Mutating a minibinder against a Phytophthora RRM domain

A tryptophan on one of the target's β-strands was the landmark of this site, with aliphatic side chains beside it and arginines and proline-containing loops farther out. The target was an RRM domain-containing protein from Phytophthora, possibly just one domain of it, and the binder was a 90-residue helical minibinder.

Target sequence: MLSTHVSVIGLHWKTDETRLREVFANYGTLEEADLVTPEYSSMHLWASLVYSTFDEALEATSEMNGQELDGRLLRVSIVDPPMEDDPAAN

Starting binder: PSKKERYEAYMAFIYREAALTNLAQIKLELKKEGKLTKDKEKKIEEMKALVPKIKPKNLLRVVFLLAQAVDNPDKFESVYKEFKQIVKNQ

This is the structural model for those sequences.
């Protein structure tokens, strides 16, 4: 499985999309970068990224998992979200 | 599983990872303030072990609850008590 989807968990509430793109564009071309706000919160808790290639997603994960951004520890991982890569949803 | 069931499982995974990340951050914030004690370390490890047992309907509430102690380490004890109550009542 060669997913290009990356989740970034643990973001500081001040980290906006511009900052997120600045940091993660260092690892490749971002097709999508979305800050995800839970239904019951005005603060986003994580981000969903899509790179152009698996190698870029892998590099981003390898470089940023366990690193700090804006004083917060990040958990960065390659994921397989069901809505974009889930043929069983047919 | 259905598309809805796969999405709900994926979101539960994200929120469990977020809860664990918040617990790691709580430990760091307590340490930075010189307030990390063996008692608090034990409580943090206990909460980490309980995260997989939190039902999906309560996960986002737990993530938000733990974030309060990330933002204000002096709330650790009240956050711990409420965490235990959520687990006990589910």
């Amino acid at each position: 499985m060669l997913s290009t989807h990356v989740s970034v968990i643990g973001l500081h509430w001040k980290t906006d999309e511009t900052r997120l793109r600045e940091v993660f564009a260092n690892y490749g071309t971002l097709e999508e970068a979305d800050l995800v706000t839970p239904e019951y919160s005005s603060m986003h808790l994580w981000a969903s990224l899509v790179y152009s290639t698996f190698d870029e997603a892998l590099e981003a994960t390898s470089e940023m998992n366990g690193q700090e951004l804006d004083g917060r520890l990040l958990r960065v991982s390659i994921v397989d979200p069901p809505m974009e890569d889930d043929p069983a949803a047919n | 599983p259905s598309k809805k069931e796969r999405y709900e499982a994926y979101m539960a995974f994200i929120y469990r990872e977020a809860a664990l990340t918040n617990l790691a951050q709580i430990k760091l914030e307590l340490k930075k303030e010189g307030k990390l004690t063996k008692d608090k370390e034990k409580k943090i490890e206990e909460m980490k072990a309980l995260v997989p047992k939190i039902k999906p309907k309560n996960l986002l509430r737990v993530v938000f609850l733990l974030a309060q102690a990330v933002d204000n380490p002096d709330k650790f004890e009240s956050v711990y008590k409420e965490f235990k109550q959520i687990v006990k009542n589910q």

All structures and binding outcomes here were computed predictions, and none was measured in an assay. Each step mutated the best binder so far, which I call the template.

Step 1. Here is what I14L did to the starting binder: it raised predicted affinity. On helix 1, the isoleucine had touched the target's I9 and W46, whereas leucine kept only W46. Elsewhere, binder Y15 reached W46 and binder F64 met the target's M43, so the benefit may have come from the helices resettling. I14L entered the template.

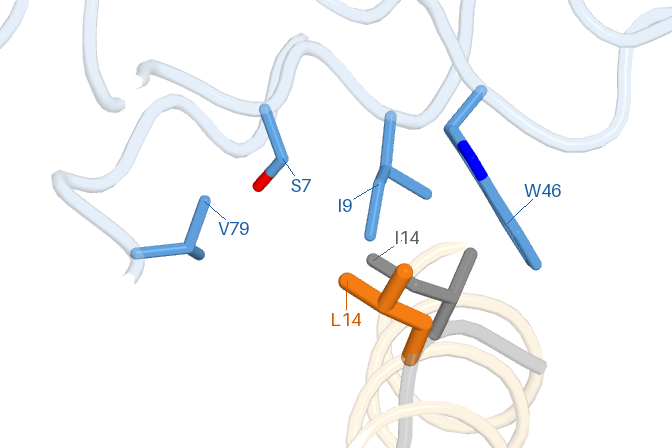
I14L near the target's I9 and W46, with the old side chain gray, the new one orange and target residues blue. Throughout, dashed lines are the polar contacts of just the one model drawn; the text counts only contacts that most of the models share.

Step 2. Versus the template, Y10F was predicted to bind far worse. Without its hydroxyl, this helix 1 ring still lay against the target's V79, P81 and P82. Binder Y15 lost W46, but the contacts hardly explained so large a drop. The mutation was set aside.

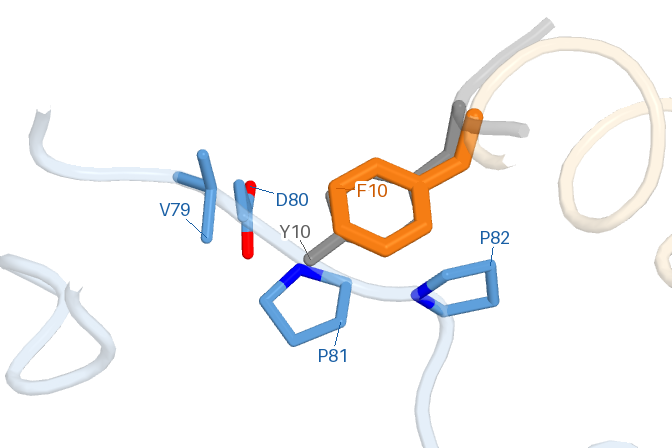
Y10F beside the target's V79, D80, P81 and P82.

Step 3. In comparison to the template, the binder carrying Y10F and L14M showed a gain in predicted affinity. Methionine spanned the target's S7, I9 and W46, where leucine had reached only W46, and F10 added the target's D80 to its neighbors. Since Y10F alone had done badly, methionine made the difference in this background, probably because its long, flexible chain fitted across the sheet. Both mutations were carried forward.

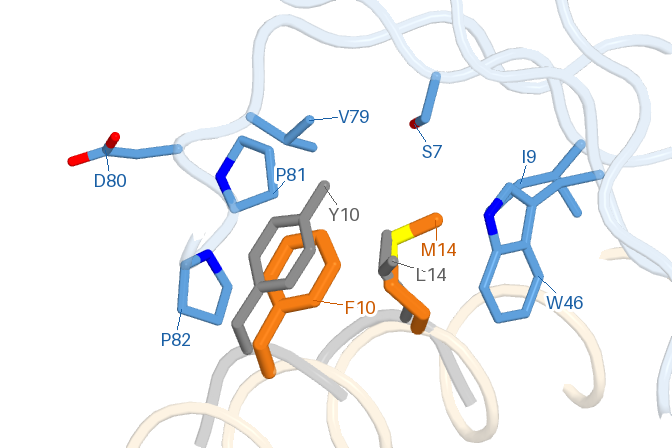
Y10F and L14M with the target's S7, I9, W46 and V79 to P82.

Step 4. L60A lowered predicted affinity sharply. The leucine, on helix 3, had rested on the target's L45, and alanine made no lasting contact. Binder M14 also came away from I9, suggesting that this hydrophobic support helped seat the whole binder. L60 stayed.

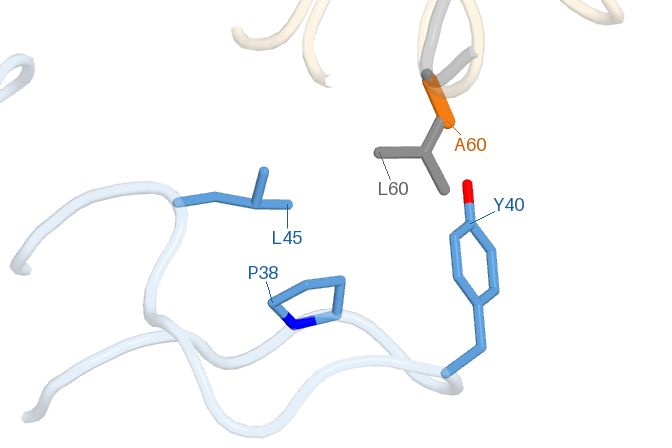
L60A near the target's P38, Y40 and L45.

Step 5. Against the template, V70I was modelled to bind about equally well. Valine and isoleucine both merely grazed the target's R72 from helix 3, so the extra carbon apparently found nothing to fill. The template was unchanged.

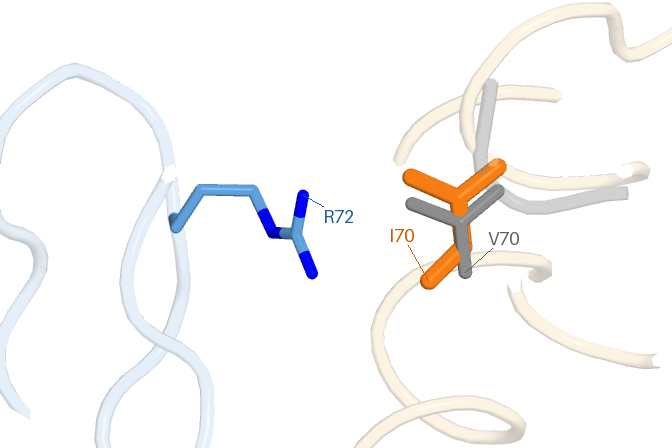
V70I beside the target's R72.

Step 6. The binder carrying F13V showed a loss of predicted affinity. The helix 1 phenylalanine had only brushed the target's V79, and valine lost even that. Other contacts went too, including binder M14 on I9, so the ring may have helped position its neighbors. F13 was retained.

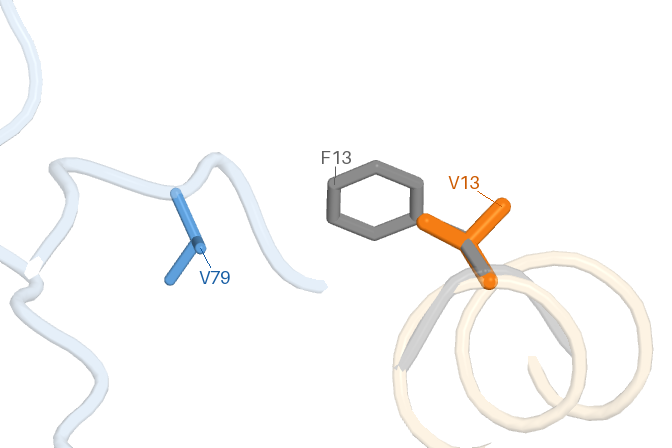
F13V near the target's V79.

Step 7. Together, K4W and K32H left predicted affinity about where it was. On helix 1, K4 had skimmed the target's P87 and K32 had hydrogen-bonded to the backbone of its G71. Neither replacement held a contact, which suggested that these outlying interactions were dispensable. Neither mutation was adopted.

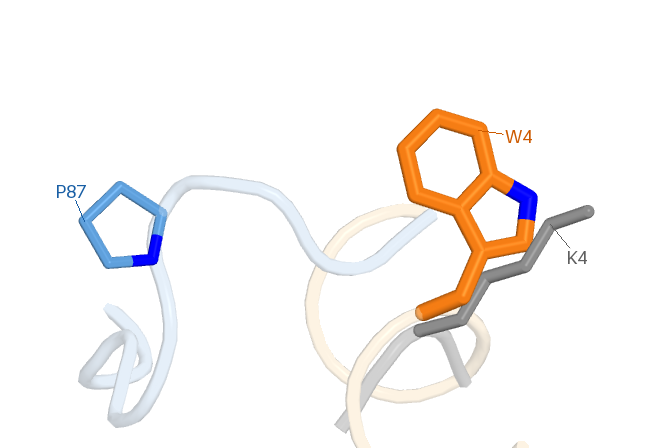
K4W near the target's P87.

Step 8. Versus the template, F10N was predicted to bind much more weakly. Phenylalanine had covered the target's loop from V79 to P82, while asparagine made no stable contact. A small amide was presumably a poor substitute for a broad ring against valine and prolines. F10 stayed.

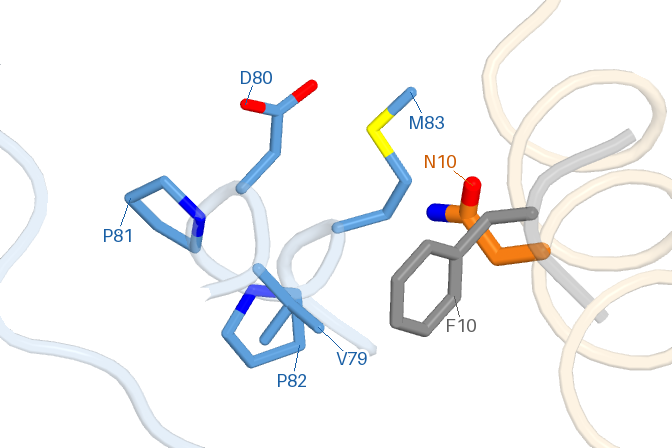
F10N beside the target's loop from V79 to M83.

Step 9. The binder with Q25Y showed a large loss of computed affinity. From helix 1, glutamine had hydrogen-bonded to the target's backbone at G71 and L73 while lying against R72. Tyrosine kept the L73 bond and touched G10, but gave up G71 and R72. An amide, with separate donor and acceptor groups, seemed the better match for this exposed backbone, and Q25 was kept.

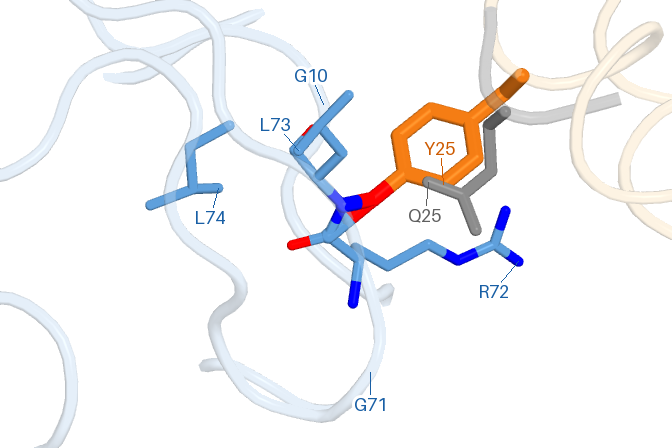
Q25Y among the target's G10, G71, R72 and L73.

Step 10. Y15Q reduced the binder's predicted affinity. Glutamine still reached the target's W46 from helix 1, as tyrosine had, but probably offered the indole less nonpolar surface than a ring did. The template kept Y15.

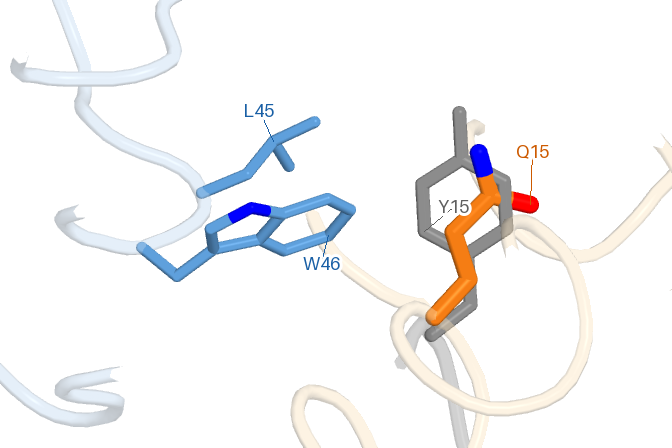
Y15Q beside the target's L45 and W46.

Step 11. Compared with the template, F64H was predicted to bind better. On helix 3, phenylalanine had touched the target's P38, S41, M43 and L45. Histidine kept S41 and M43 and added a hydrogen bond to S41, so a polar ring seemed to suit this serine-bearing loop. Binder M11 and Y15 now reached P38, and binder L60 moved from L45 to Y40, which may also have helped. F64H joined the template.

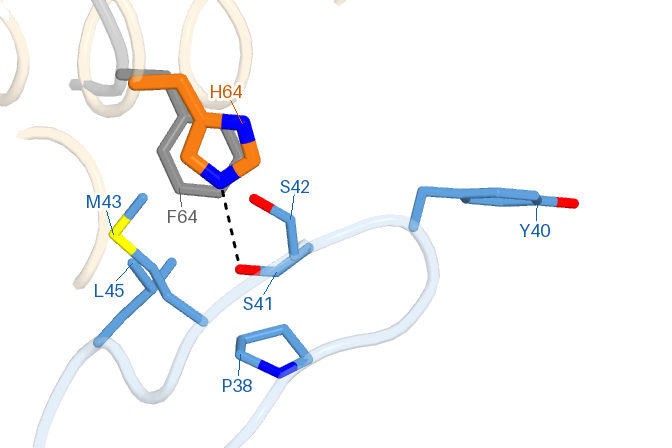
F64H with the target's P38, S41, M43 and L45.

Step 12. The binder carrying F10H lost predicted affinity. Where phenylalanine had covered the target's V79, P81 and P82, histidine only just reached P82. Aromaticity alone was apparently insufficient on this nonpolar patch, the imidazole being smaller and more polar. F10 remained.

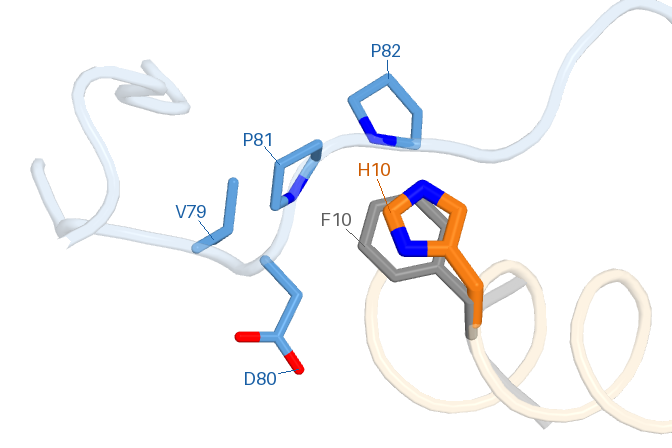
F10H beside the target's V79, P81 and P82.

Step 13. K3L made little difference to predicted affinity. At the start of helix 1, lysine had brushed the target's N90, whereas leucine lay against P82, M83 and E84. The target's tail may have been too mobile for the added packing to matter. The mutation was not kept.

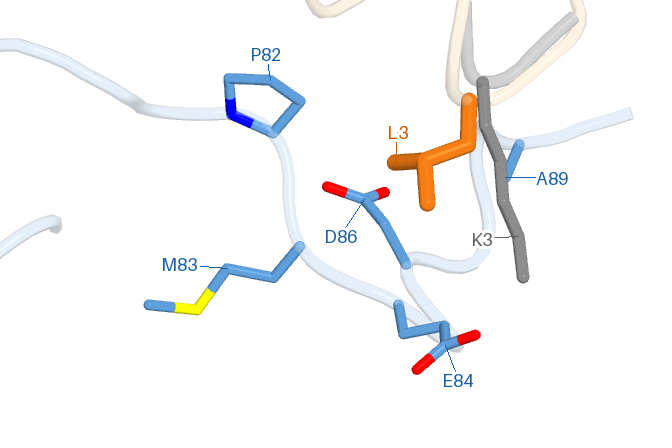
K3L near the target's P82, M83 and E84.

Step 14. Versus the template, K4E was expected to bind about as well. Neither lysine nor glutamate kept a contact with the target, which probably explained why reversing the charge mattered so little. The template stood.

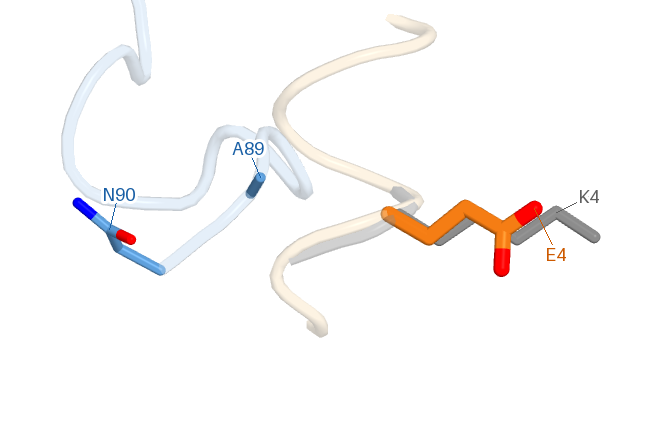
K4E near the target's A89 and N90.

Step 15. The binder carrying Y7F and E17W, both on helix 1, showed a steep fall in predicted affinity. Tryptophan lay across the target's I9, R75 and S77 but gave up the glutamate's salt bridge to R75. F7 only grazed the target's P82, on which tyrosine had rested, and binder Q25 lost its bond to G71. The missing charge pair was a plausible cause, but the mutations were not tested separately. Both were dropped.

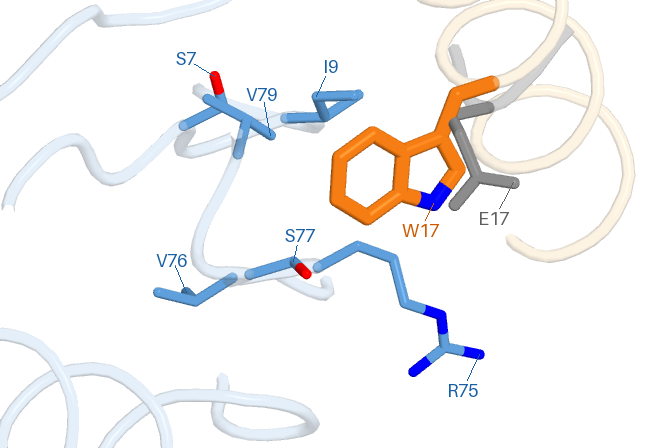
E17W with the target's I9, R75 and S77.

Step 16. D71N kept predicted affinity essentially unchanged. On helix 3, the aspartate's salt bridge to the target's R72 became a hydrogen bond from asparagine, so a neutral polar partner seemed to be enough. The binder retained D71.

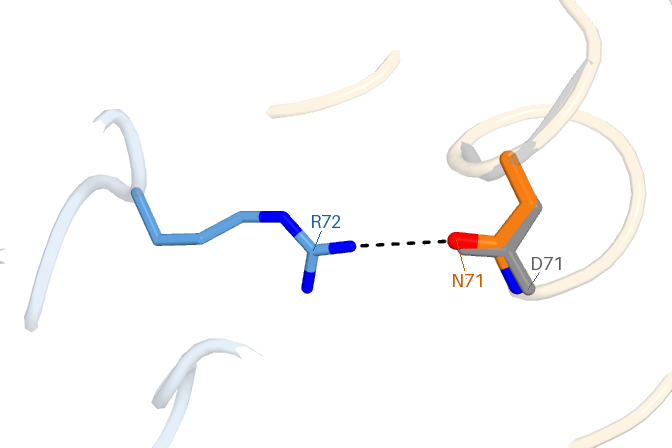
D71N beside the target's R72.

Step 17. Against the template, Y15E was modelled to bind far worse. By now the tyrosine touched the target's P38, L45 and W46, and glutamate held only W46. As with glutamine, losing the ring probably cost hydrophobic packing, and a charge against this patch may have added a desolvation penalty. Y15 stayed.

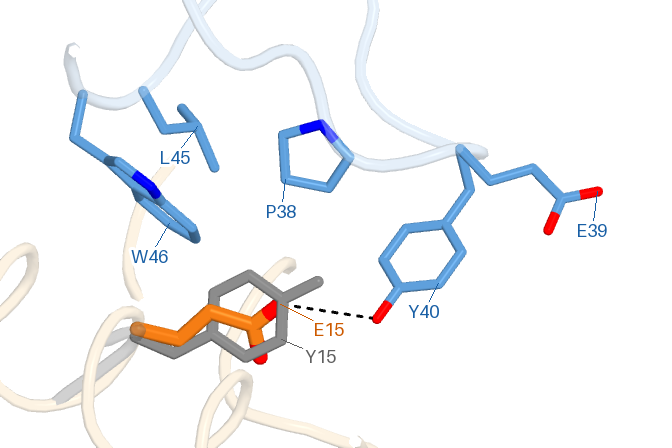
Y15E among the target's P38, L45 and W46.

Step 18. The binder with A18M showed a large drop in predicted affinity. The helix 1 alanine had scarcely touched the target's I9, while methionine reached I9, L45 and W46. However, binder L60 lost S41, V63 lost L45 and K32 lost G71, suggesting that the added bulk wedged the binder out of position. A18 was kept.

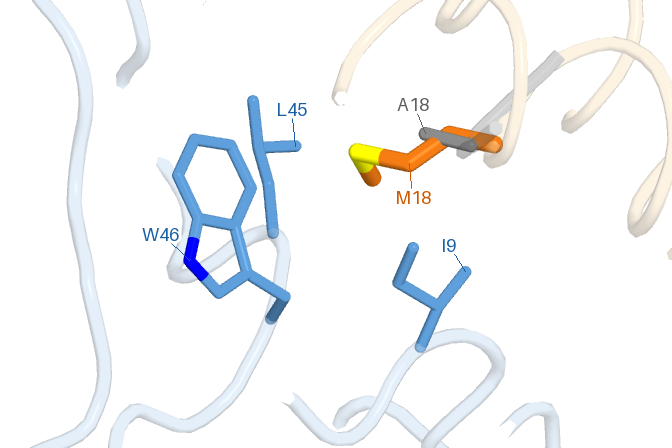
A18M against the target's I9, L45 and W46.

The best design was the template from step 11, which differed from the start by Y10F, I14M and F64H. It was predicted to bind far better than the starting binder, and its interface was modelled with confidence.

Final binder: PSKKERYEAFMAFMYREAALTNLAQIKLELKKEGKLTKDKEKKIEEMKALVPKIKPKNLLRVVHLLAQAVDNPDKFESVYKEFKQIVKNQ

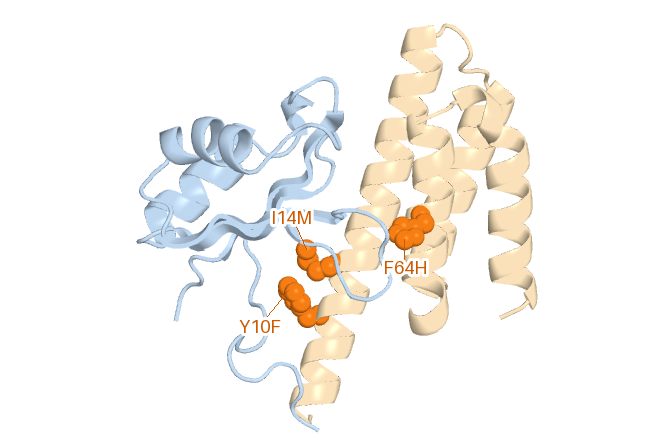
The final complex, with the target pale blue, the binder pale orange and side chains that differ from the start as orange spheres.

The predictions favored a hydrophobic center on binder helix 1: a flexible methionine at 14 across the target's S7, I9 and W46, and tyrosine at 15 against P38, L45 and W46. Position 10 needed a large ring on the target's V79, P81 and P82, with phenylalanine succeeding only alongside M14. Binder F13 and L60 were worth keeping large, and A18 small.

Around that center, the predictions favored matched polar groups: binder Q25 for the backbone of the target's G71 and L73, H64 for its S41 and, less certainly, E17 for its R75. The substitutions tried at binder positions 3, 4, 32, 70 and 71 made little difference. The things to avoid were smaller polar side chains at 10 and 15, and extra bulk at 18 or 25, even when it brought new contacts.